# Fitting a helical minibinder to an archaeal DUF4298 protein

A surface that mixes exposed aromatic rings with acidic side chains poses a double problem: a partner must cover the rings without stranding charges away from water. The site examined here, on a DUF4298 domain-containing protein from Archaea, was of this kind, and its partner was an 86-residue minibinder. All structures were modelled, so every effect on binding is a prediction, not a measurement.

Target sequence: MEVAISDDALPVVKESLEKEILLLRAKIRLAEKEIAVFEDRYNMPSSRFCIEFENGDLGDSQDFFEWWGLLKGLETLKTQLDQAQSVISKW

Starting binder: SKLSPGMSLEEAAIEFYIAILEIGINSPPEEYEEHVEEVIEEFSPYLKNRKAMRRVARLNEGFSKELQKALAEELREILKKVRAKQ

This is the structural model for those sequences.
């Protein structure tokens, strides 16, 4: 089902979505910065870390919970950003 | 039950994340912080870093229910694989 938005309301809805996109980008930037700290600390790329963590191949460092949680949150943030950008591109 | 004395770090991390997503799916937004703190207390014997638990919860606050459901389903599949390797 399509939701019709009047021409008069579209600029307000678009501005609100653009503000959400800015917030999502800020959260992504912060998460990537923190992930980079872990990558440097353990000398390991996150792609390898995620595989080894999810396979149970790593030890019990509490850093690994935080690193993994940031990676999963980052995936979700990027998906939501892509969805928001797709909506705006149709306007 | 989802919590057991022999639970690995990976199991606890995944279970915690699923619990956070279920708060977002099932609860009104104004109750989010209260339920998050309840989950943090439940998981504190397994995931010792409360600040990290709060950070994960904040990253997930406000996502759509559909996105949270999709991620929870994905995490349940990962959890099955982690448990099968024990």
């Amino acid at each position: 089902m399509e939701v019709a938005i009047s021409d008069d309301a579209l600029p307000v809805v678009k501005e609100s979505l653009e503000k959400e996109i800015l917030l999502l980008r800020a959260k992504i930037r912060l998460a990537e910065k923190e992930i980079a700290v872990f990558e440097d600390r353990y000398n390991m790329p996150s792609s390898r870390f995620c595989i080894e963590f999810e396979n149970g191949d790593l030890g019990d460092s509490q850093d690994f919970f935080e690193w993994w949680g940031l990676l999963k949150g980052l995936e979700t943030l990027k998906t939501q950003l892509d969805q928001a950008q797709s909506v705006i591109s149709k306007w | 039950s989802k919590l057991s004395p022999g639970m690995s770090l990976e199991e606890a991390a995944i279970e915690f994340y699923i619990a956070i997503l279920e708060i977002g799916i099932n609860s009104p937004p104004e109750e989010y912080e209260e339920h998050v703190e309840e989950v943090i207390e439940e998981f504190s014997p397994y995931l010792k870093n409360r600040k990290a638990m709060r950070r994960v919860a904040r990253l997930n606050e406000g996502f759509s229910k559909e996105l949270q459901k999709a991620l929870a389903e994905e995490l349940r599949e990962i959890l099955k694989k982690v448990r099968a390797k024990q």

In the starting model, binder helix 1 lay against target F53, F65 and W68. Helix 3 also met target F65 and reached the acidic E34 and E66, while helix 4 ran from target Q80 to the neighbourhood of E54. Each trial was made on the best design so far, the current lead, and compared with it.

## Helix 4 and the polar rim

In trial 1, I to L at binder position 78 was predicted to be strongly beneficial for binding. Both isomers rested against target E54, but leucine branches farther from the backbone and generally suits a helix better, which may have eased the fit. Elsewhere, binder L9 gained contact with target F53, binder R55 reached target L70, and binder E61 formed a backbone hydrogen bond with target K27, while binder V82 left target E54. The variant became the current lead.

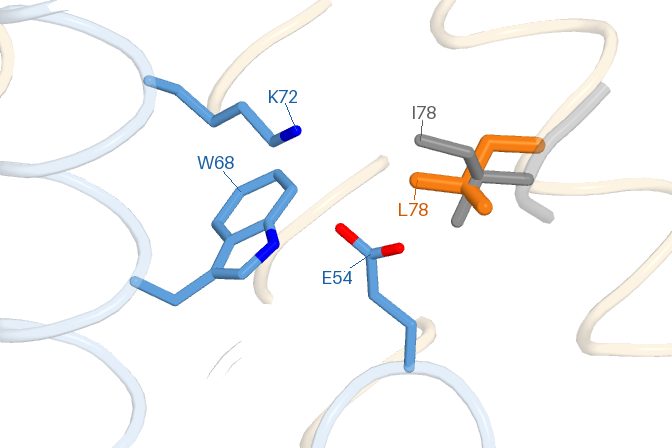
I to L at position 78 beside target E54, W68 and K72, with the old side chain gray, the new one orange and target residues blue. These views use one predicted model apiece and draw its polar contacts as dashes; a bond that most other predictions lack is treated as absent in the text.

In trial 2, the computed outcome of K to R at position 51 with L to Q at position 71 was a gain in binding. On helix 3, binder K51 had lacked a steady partner, whereas R51 formed a salt bridge with target E66. On helix 4, binder L71 had only grazed target T76, whereas the glutamine amide hydrogen-bonded to it and to the backbone of target K72. Either polar pairing could have contributed, and both mutations were carried forward.

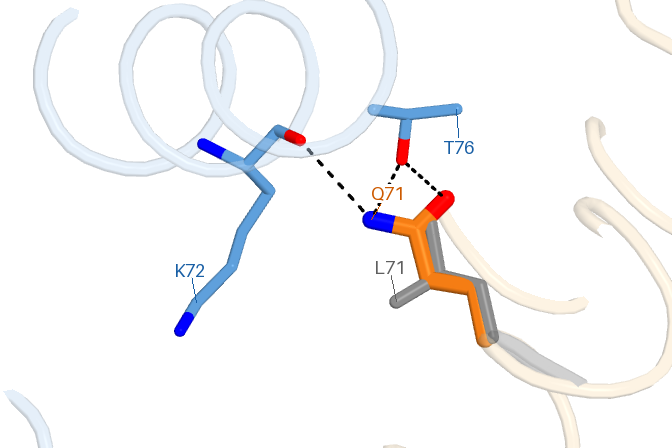
L to Q at position 71, with target K72 and T76.

## Helix 1 and the aromatic patch

Trial 3, I to M at position 14, fell far below the current lead in predicted binding. Binder I14 had lain against target W68; methionine kept that contact and extended to target E54. Its longer, more flexible chain may have been a poorer match for the ring than compact isoleucine, which was retained.

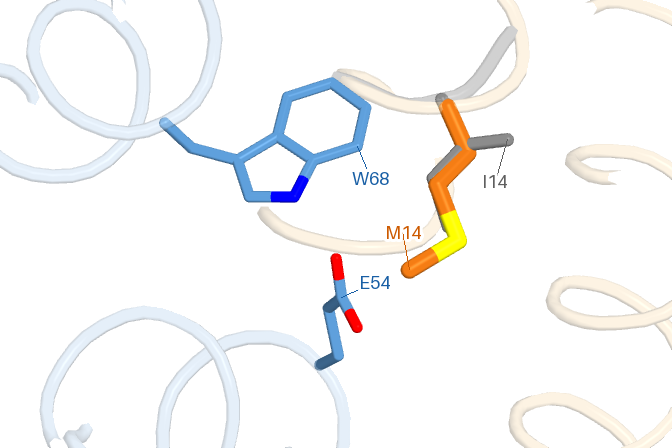
I to M at position 14, with target E54 and W68.

In trial 4, E to D at position 10 was predicted to be severely detrimental. Binder E10 had leaned on target F53 and G56, and the variant could not be placed reliably on the target. Because the charge was unchanged, the shorter reach or lower helix propensity of aspartate was a plausible cause. The mutation was dropped.

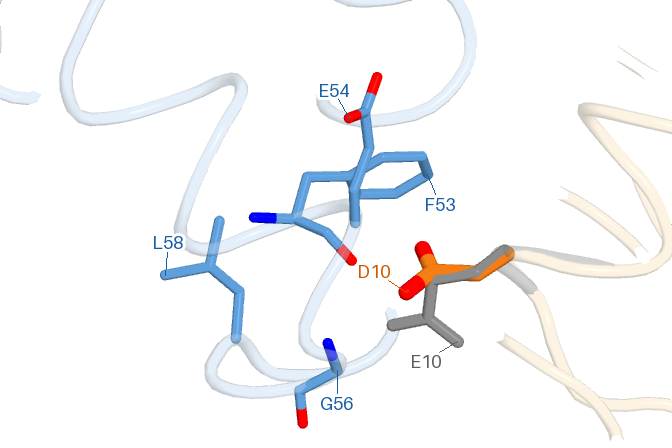
E to D at position 10, superimposed on the earlier pose near target F53, E54, G56 and L58.

In trial 5, the modelled outcome of A to Y at position 13 with I to F at position 14 was a large loss of binding. Binder A13 had nestled among target F53, F65 and W68, with binder I14 against the same tryptophan. No dependable arrangement emerged for the variant. The added rings probably crowded the patch, although neither could be blamed separately, and neither was kept.

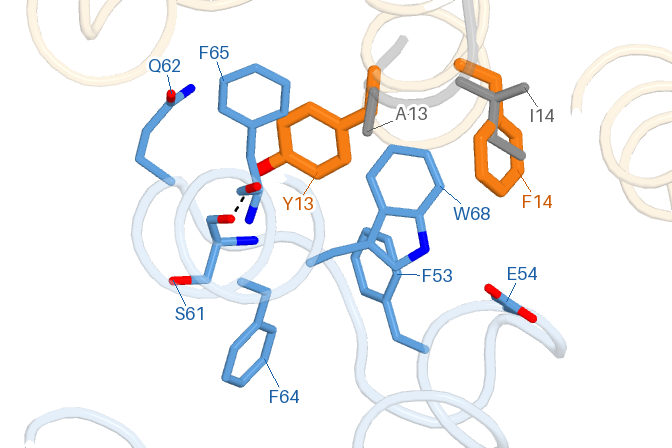
A to Y at position 13 and I to F at position 14, with target residues including F53, F65 and W68.

## Helix 3 and the residues before it

Trial 6, A to K at position 52, was predicted to underperform the current lead by a wide margin. Binder A52 had sat against target F65 and E66. Despite that nearby acid, lysine found no lasting contact; the binder shifted, and its R55 lost target L70. The position apparently lacked room for a long side chain, and alanine stayed.

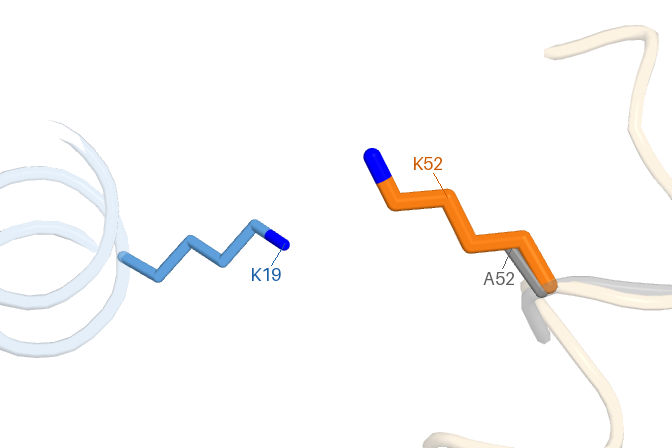
A to K at position 52, with the old binder superimposed on the new pose and target K19 drawn.

In trial 7, L to V at position 47 with Q to N at position 71 was predicted to be highly detrimental. Binder V47, in the loop before helix 3, still touched target F65 as leucine had. Binder N71 kept the hydrogen bond to target T76 but lost that to the target K72 backbone. Binder K48 and V56 also lost target Q62 and F65, respectively, although other contacts formed. Shortening either side chain could have loosened the fit, and the pair was discarded.

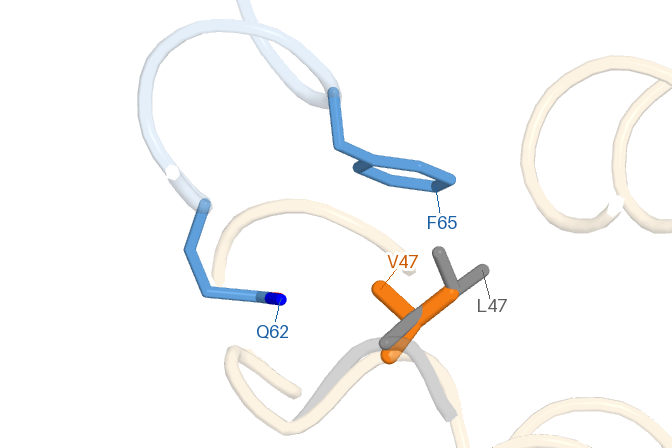
L to V at position 47, with target Q62 and F65.

In trial 8, the expected outcome of Y to S at position 46 was no real change in binding. Binder Y46, on helix 2, had merely brushed target Q62, and serine made no persistent contact. The ring seemed to contribute little, and the current lead stood.

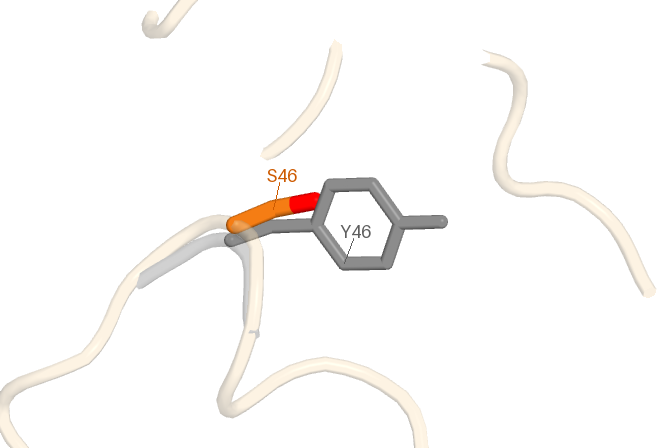
Y to S at position 46, with no target residue near enough to be drawn.

## Across the binding face

Trial 9, E to R at position 10 with L to G at position 67, roughly matched the current lead in computed binding. Binder R10 kept glutamate's contacts with target F53 and G56, added target E54, and hydrogen-bonded to the backbones of target E54 and N55. On helix 4, glycine gave up leucine's contacts with target T76, T79, Q80 and Q83, and binder R55 lost its salt bridge to target E66. Gains and losses may have cancelled; neither mutation was adopted.

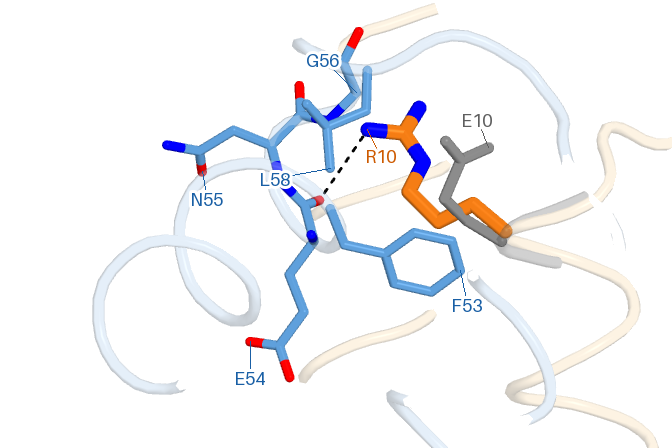
E to R at position 10, with target F53, E54, N55, G56 and L58.

In trial 10, I to L at position 14 was predicted to be detrimental. Both residues touched target W68, so the contacts did not explain the loss. Together with the methionine result, it suggested a preference for the shape of isoleucine, which remained.

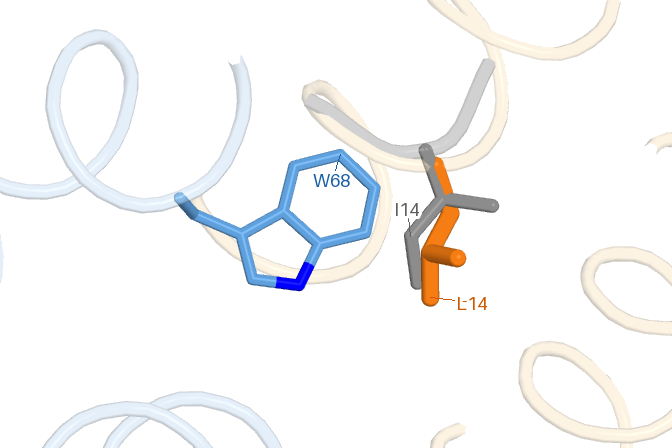
I to L at position 14, with target W68.

In trial 11, the computed outcome of L to Q at position 9 was a large loss of binding. Binder L9, on helix 1, had rested on target F53 and D60, and the variant had no trustworthy placement. A polar amide was probably a poor substitute for hydrocarbon beside the aromatic ring, and leucine was kept.

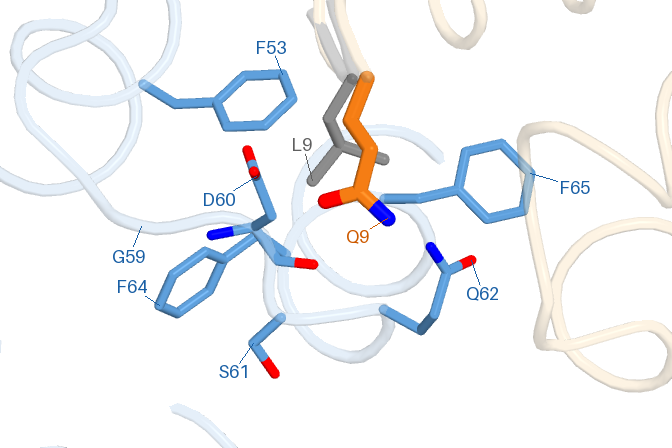
L to Q at position 9, superimposed on the earlier pose near target residues including F53, D60 and F65.

Trial 12, A to Y at position 52, fell far short of the current lead in predicted binding. Tyrosine preserved alanine's contacts with target F65 and E66, reached target L70, and hydrogen-bonded to the target backbone at E66 and L70. However, binder L9 and A13 lost target F53, and binder R55 lost its salt bridge to target E66. As with lysine, bulk here seemed to disturb the wider interface, and the mutation was set aside.

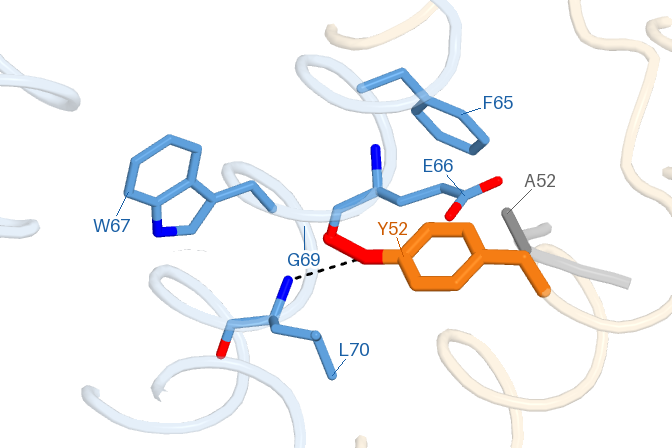
A to Y at position 52, with target F65, E66, W67, G69 and L70.

## The loops and the interface edges

In trial 13, F to V at position 63 was predicted to be beneficial. Binder F63, in the loop before helix 4, had lain on target T76 and L77, whereas valine only skimmed these and target Q80. Binder L59 gained target A31. At target T76, binder L67 lost contact and binder Q71 exchanged its hydrogen bond for packing. The smaller residue may have let its neighbours settle, although the contacts offered no clear explanation. This variant became the current lead.

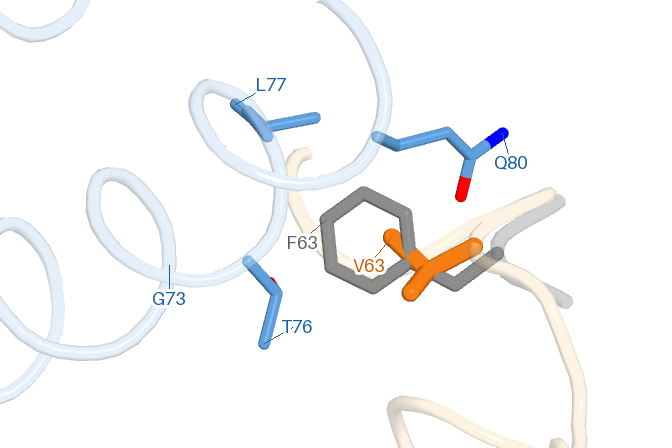
F to V at position 63, with target G73, T76, L77 and Q80.

In trial 14, the modelled outcome of E to K at position 10 with L to S at position 67 was a loss of binding. Lysine added target E54 to glutamate's contacts but lacked the backbone hydrogen bonds seen with arginine. Serine surrendered leucine's packing against target T79 and Q80, and binder L9 and A13 lost target F53. The lost packing may have gone uncompensated, and the pair was not kept.

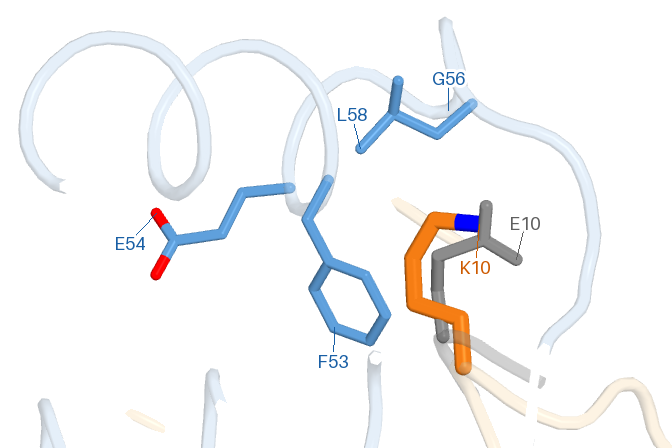
E to K at position 10, with target F53, E54, G56 and L58.

Trial 15, K to I at position 48 with E to D at position 61, was predicted to stand about level with the current lead. Both binder loop positions kept their roles: 48 touched target Q62, and 61 made a backbone hydrogen bond with target K27. Neither interaction appeared to need the original side chain, and the current lead was unchanged.

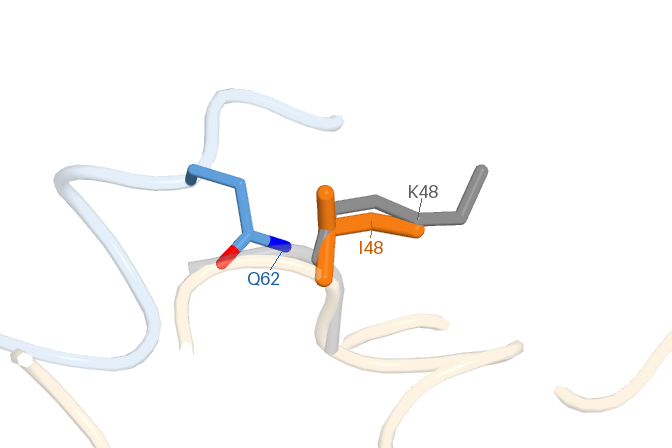
K to I at position 48, with target Q62.

## The centre of the face and its flanks

In trial 16, V to I at position 56 was predicted to be neutral for binding. Like valine, isoleucine on helix 3 met target F65 and G69. Binder R51 regained a salt bridge to target E66 that had lapsed, and binder L59 moved from target A31 to K27. The extra carbon seemed tolerated without benefit, and valine stayed.

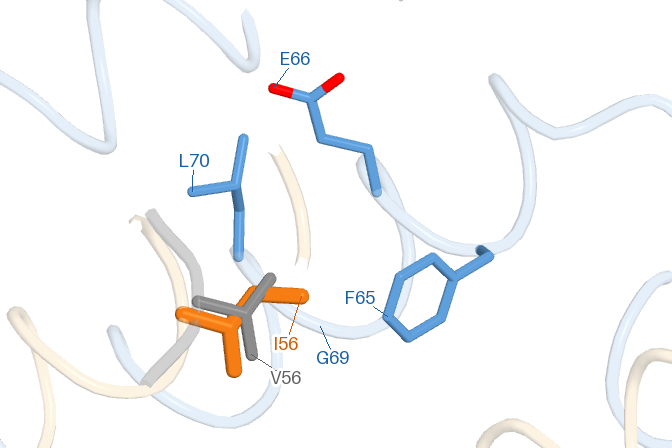
V to I at position 56, with target F65, E66, G69 and L70.

In trial 17, the expected outcome of V to M at position 56 was weaker binding. Methionine also met target F65 and G69, but binder Y17, L59 and Q71 lost their packing against target G69, A31 and T76, respectively, despite new contacts elsewhere. A long, unbranched chain may have displaced neighbours that valine and isoleucine accommodated. It was not carried forward.

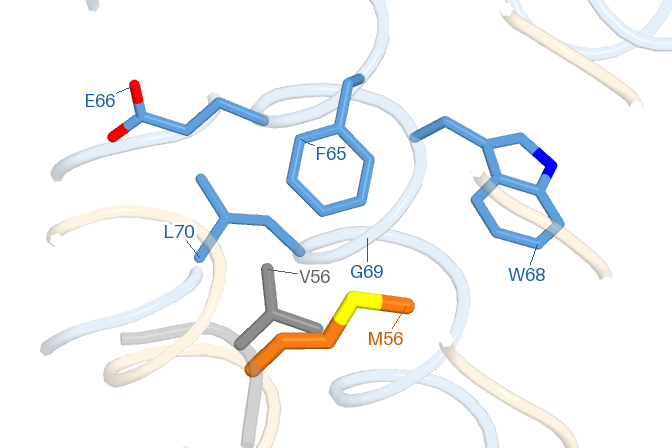
V to M at position 56, with target F65, E66, W68, G69 and L70.

Trial 18, E to R at position 10 with Q to L at position 71, about equalled the current lead in modelled binding. Arginine again added hydrogen bonds to the backbones of target E54 and N55. Leucine lost glutamine's bond to the target K72 backbone and made only glancing contact with target K72 and T76. The effects may have offset each other, and the current lead remained.

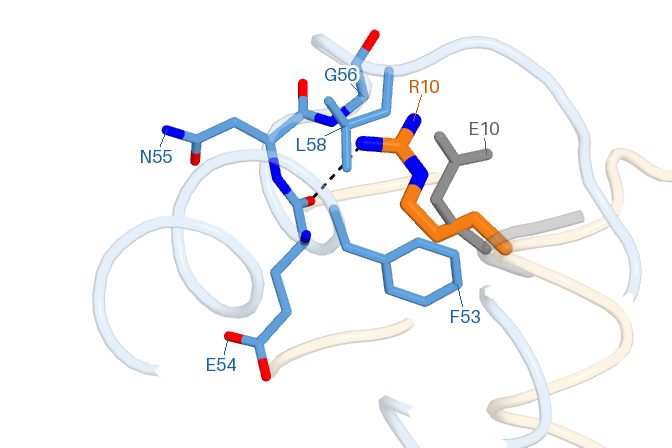
E to R at position 10, with target F53, E54, N55, G56 and L58.

## What the site asked of a binder

The best design came from trial 13 and was predicted to bind far better than the start. It carried K to R at position 51, F to V at position 63, L to Q at position 71 and I to L at position 78.

Final binder: SKLSPGMSLEEAAIEFYIAILEIGINSPPEEYEEHVEEVIEEFSPYLKNRRAMRRVARLNEGVSKELQKAQAEELRELLKKVRAKQ

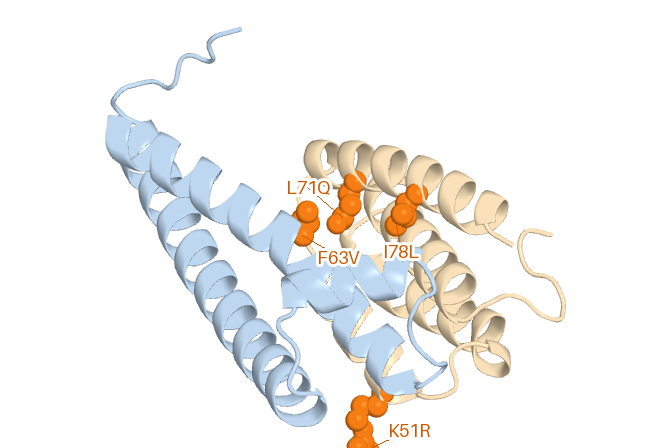
The final complex, with the target pale blue, the binder pale orange and side chains that differ from the start as orange spheres.

The predictions favored a closely fitted, largely nonpolar cover for target F53, F65 and W68. On the binder, this meant leucine at 9, isoleucine at 14, alanine at 52 and probably 13, and valine or isoleucine at 56. Binder F16, Y17, L47 and M53 completed the cover, and binder R55 paired with target E34 and E66, although none of these was varied alone.

Around that core, the predictions favored leucine at binder position 78 and valine over phenylalanine at 63. Arginine at 51 and glutamine at 71 helped as a pair, though the arginine's salt bridge was absent from the final model. Position 10 suited glutamate and accepted arginine in paired mutations, while 46, 48 and 61 tolerated the changes tried.

The models disfavored bulk at binder position 52, a polar amide at 9, aspartate at 10, leucine at 14, and methionine at 14 or 56. Added local contacts were a poor guide to predicted binding when the fit over the target's aromatic patch was disturbed.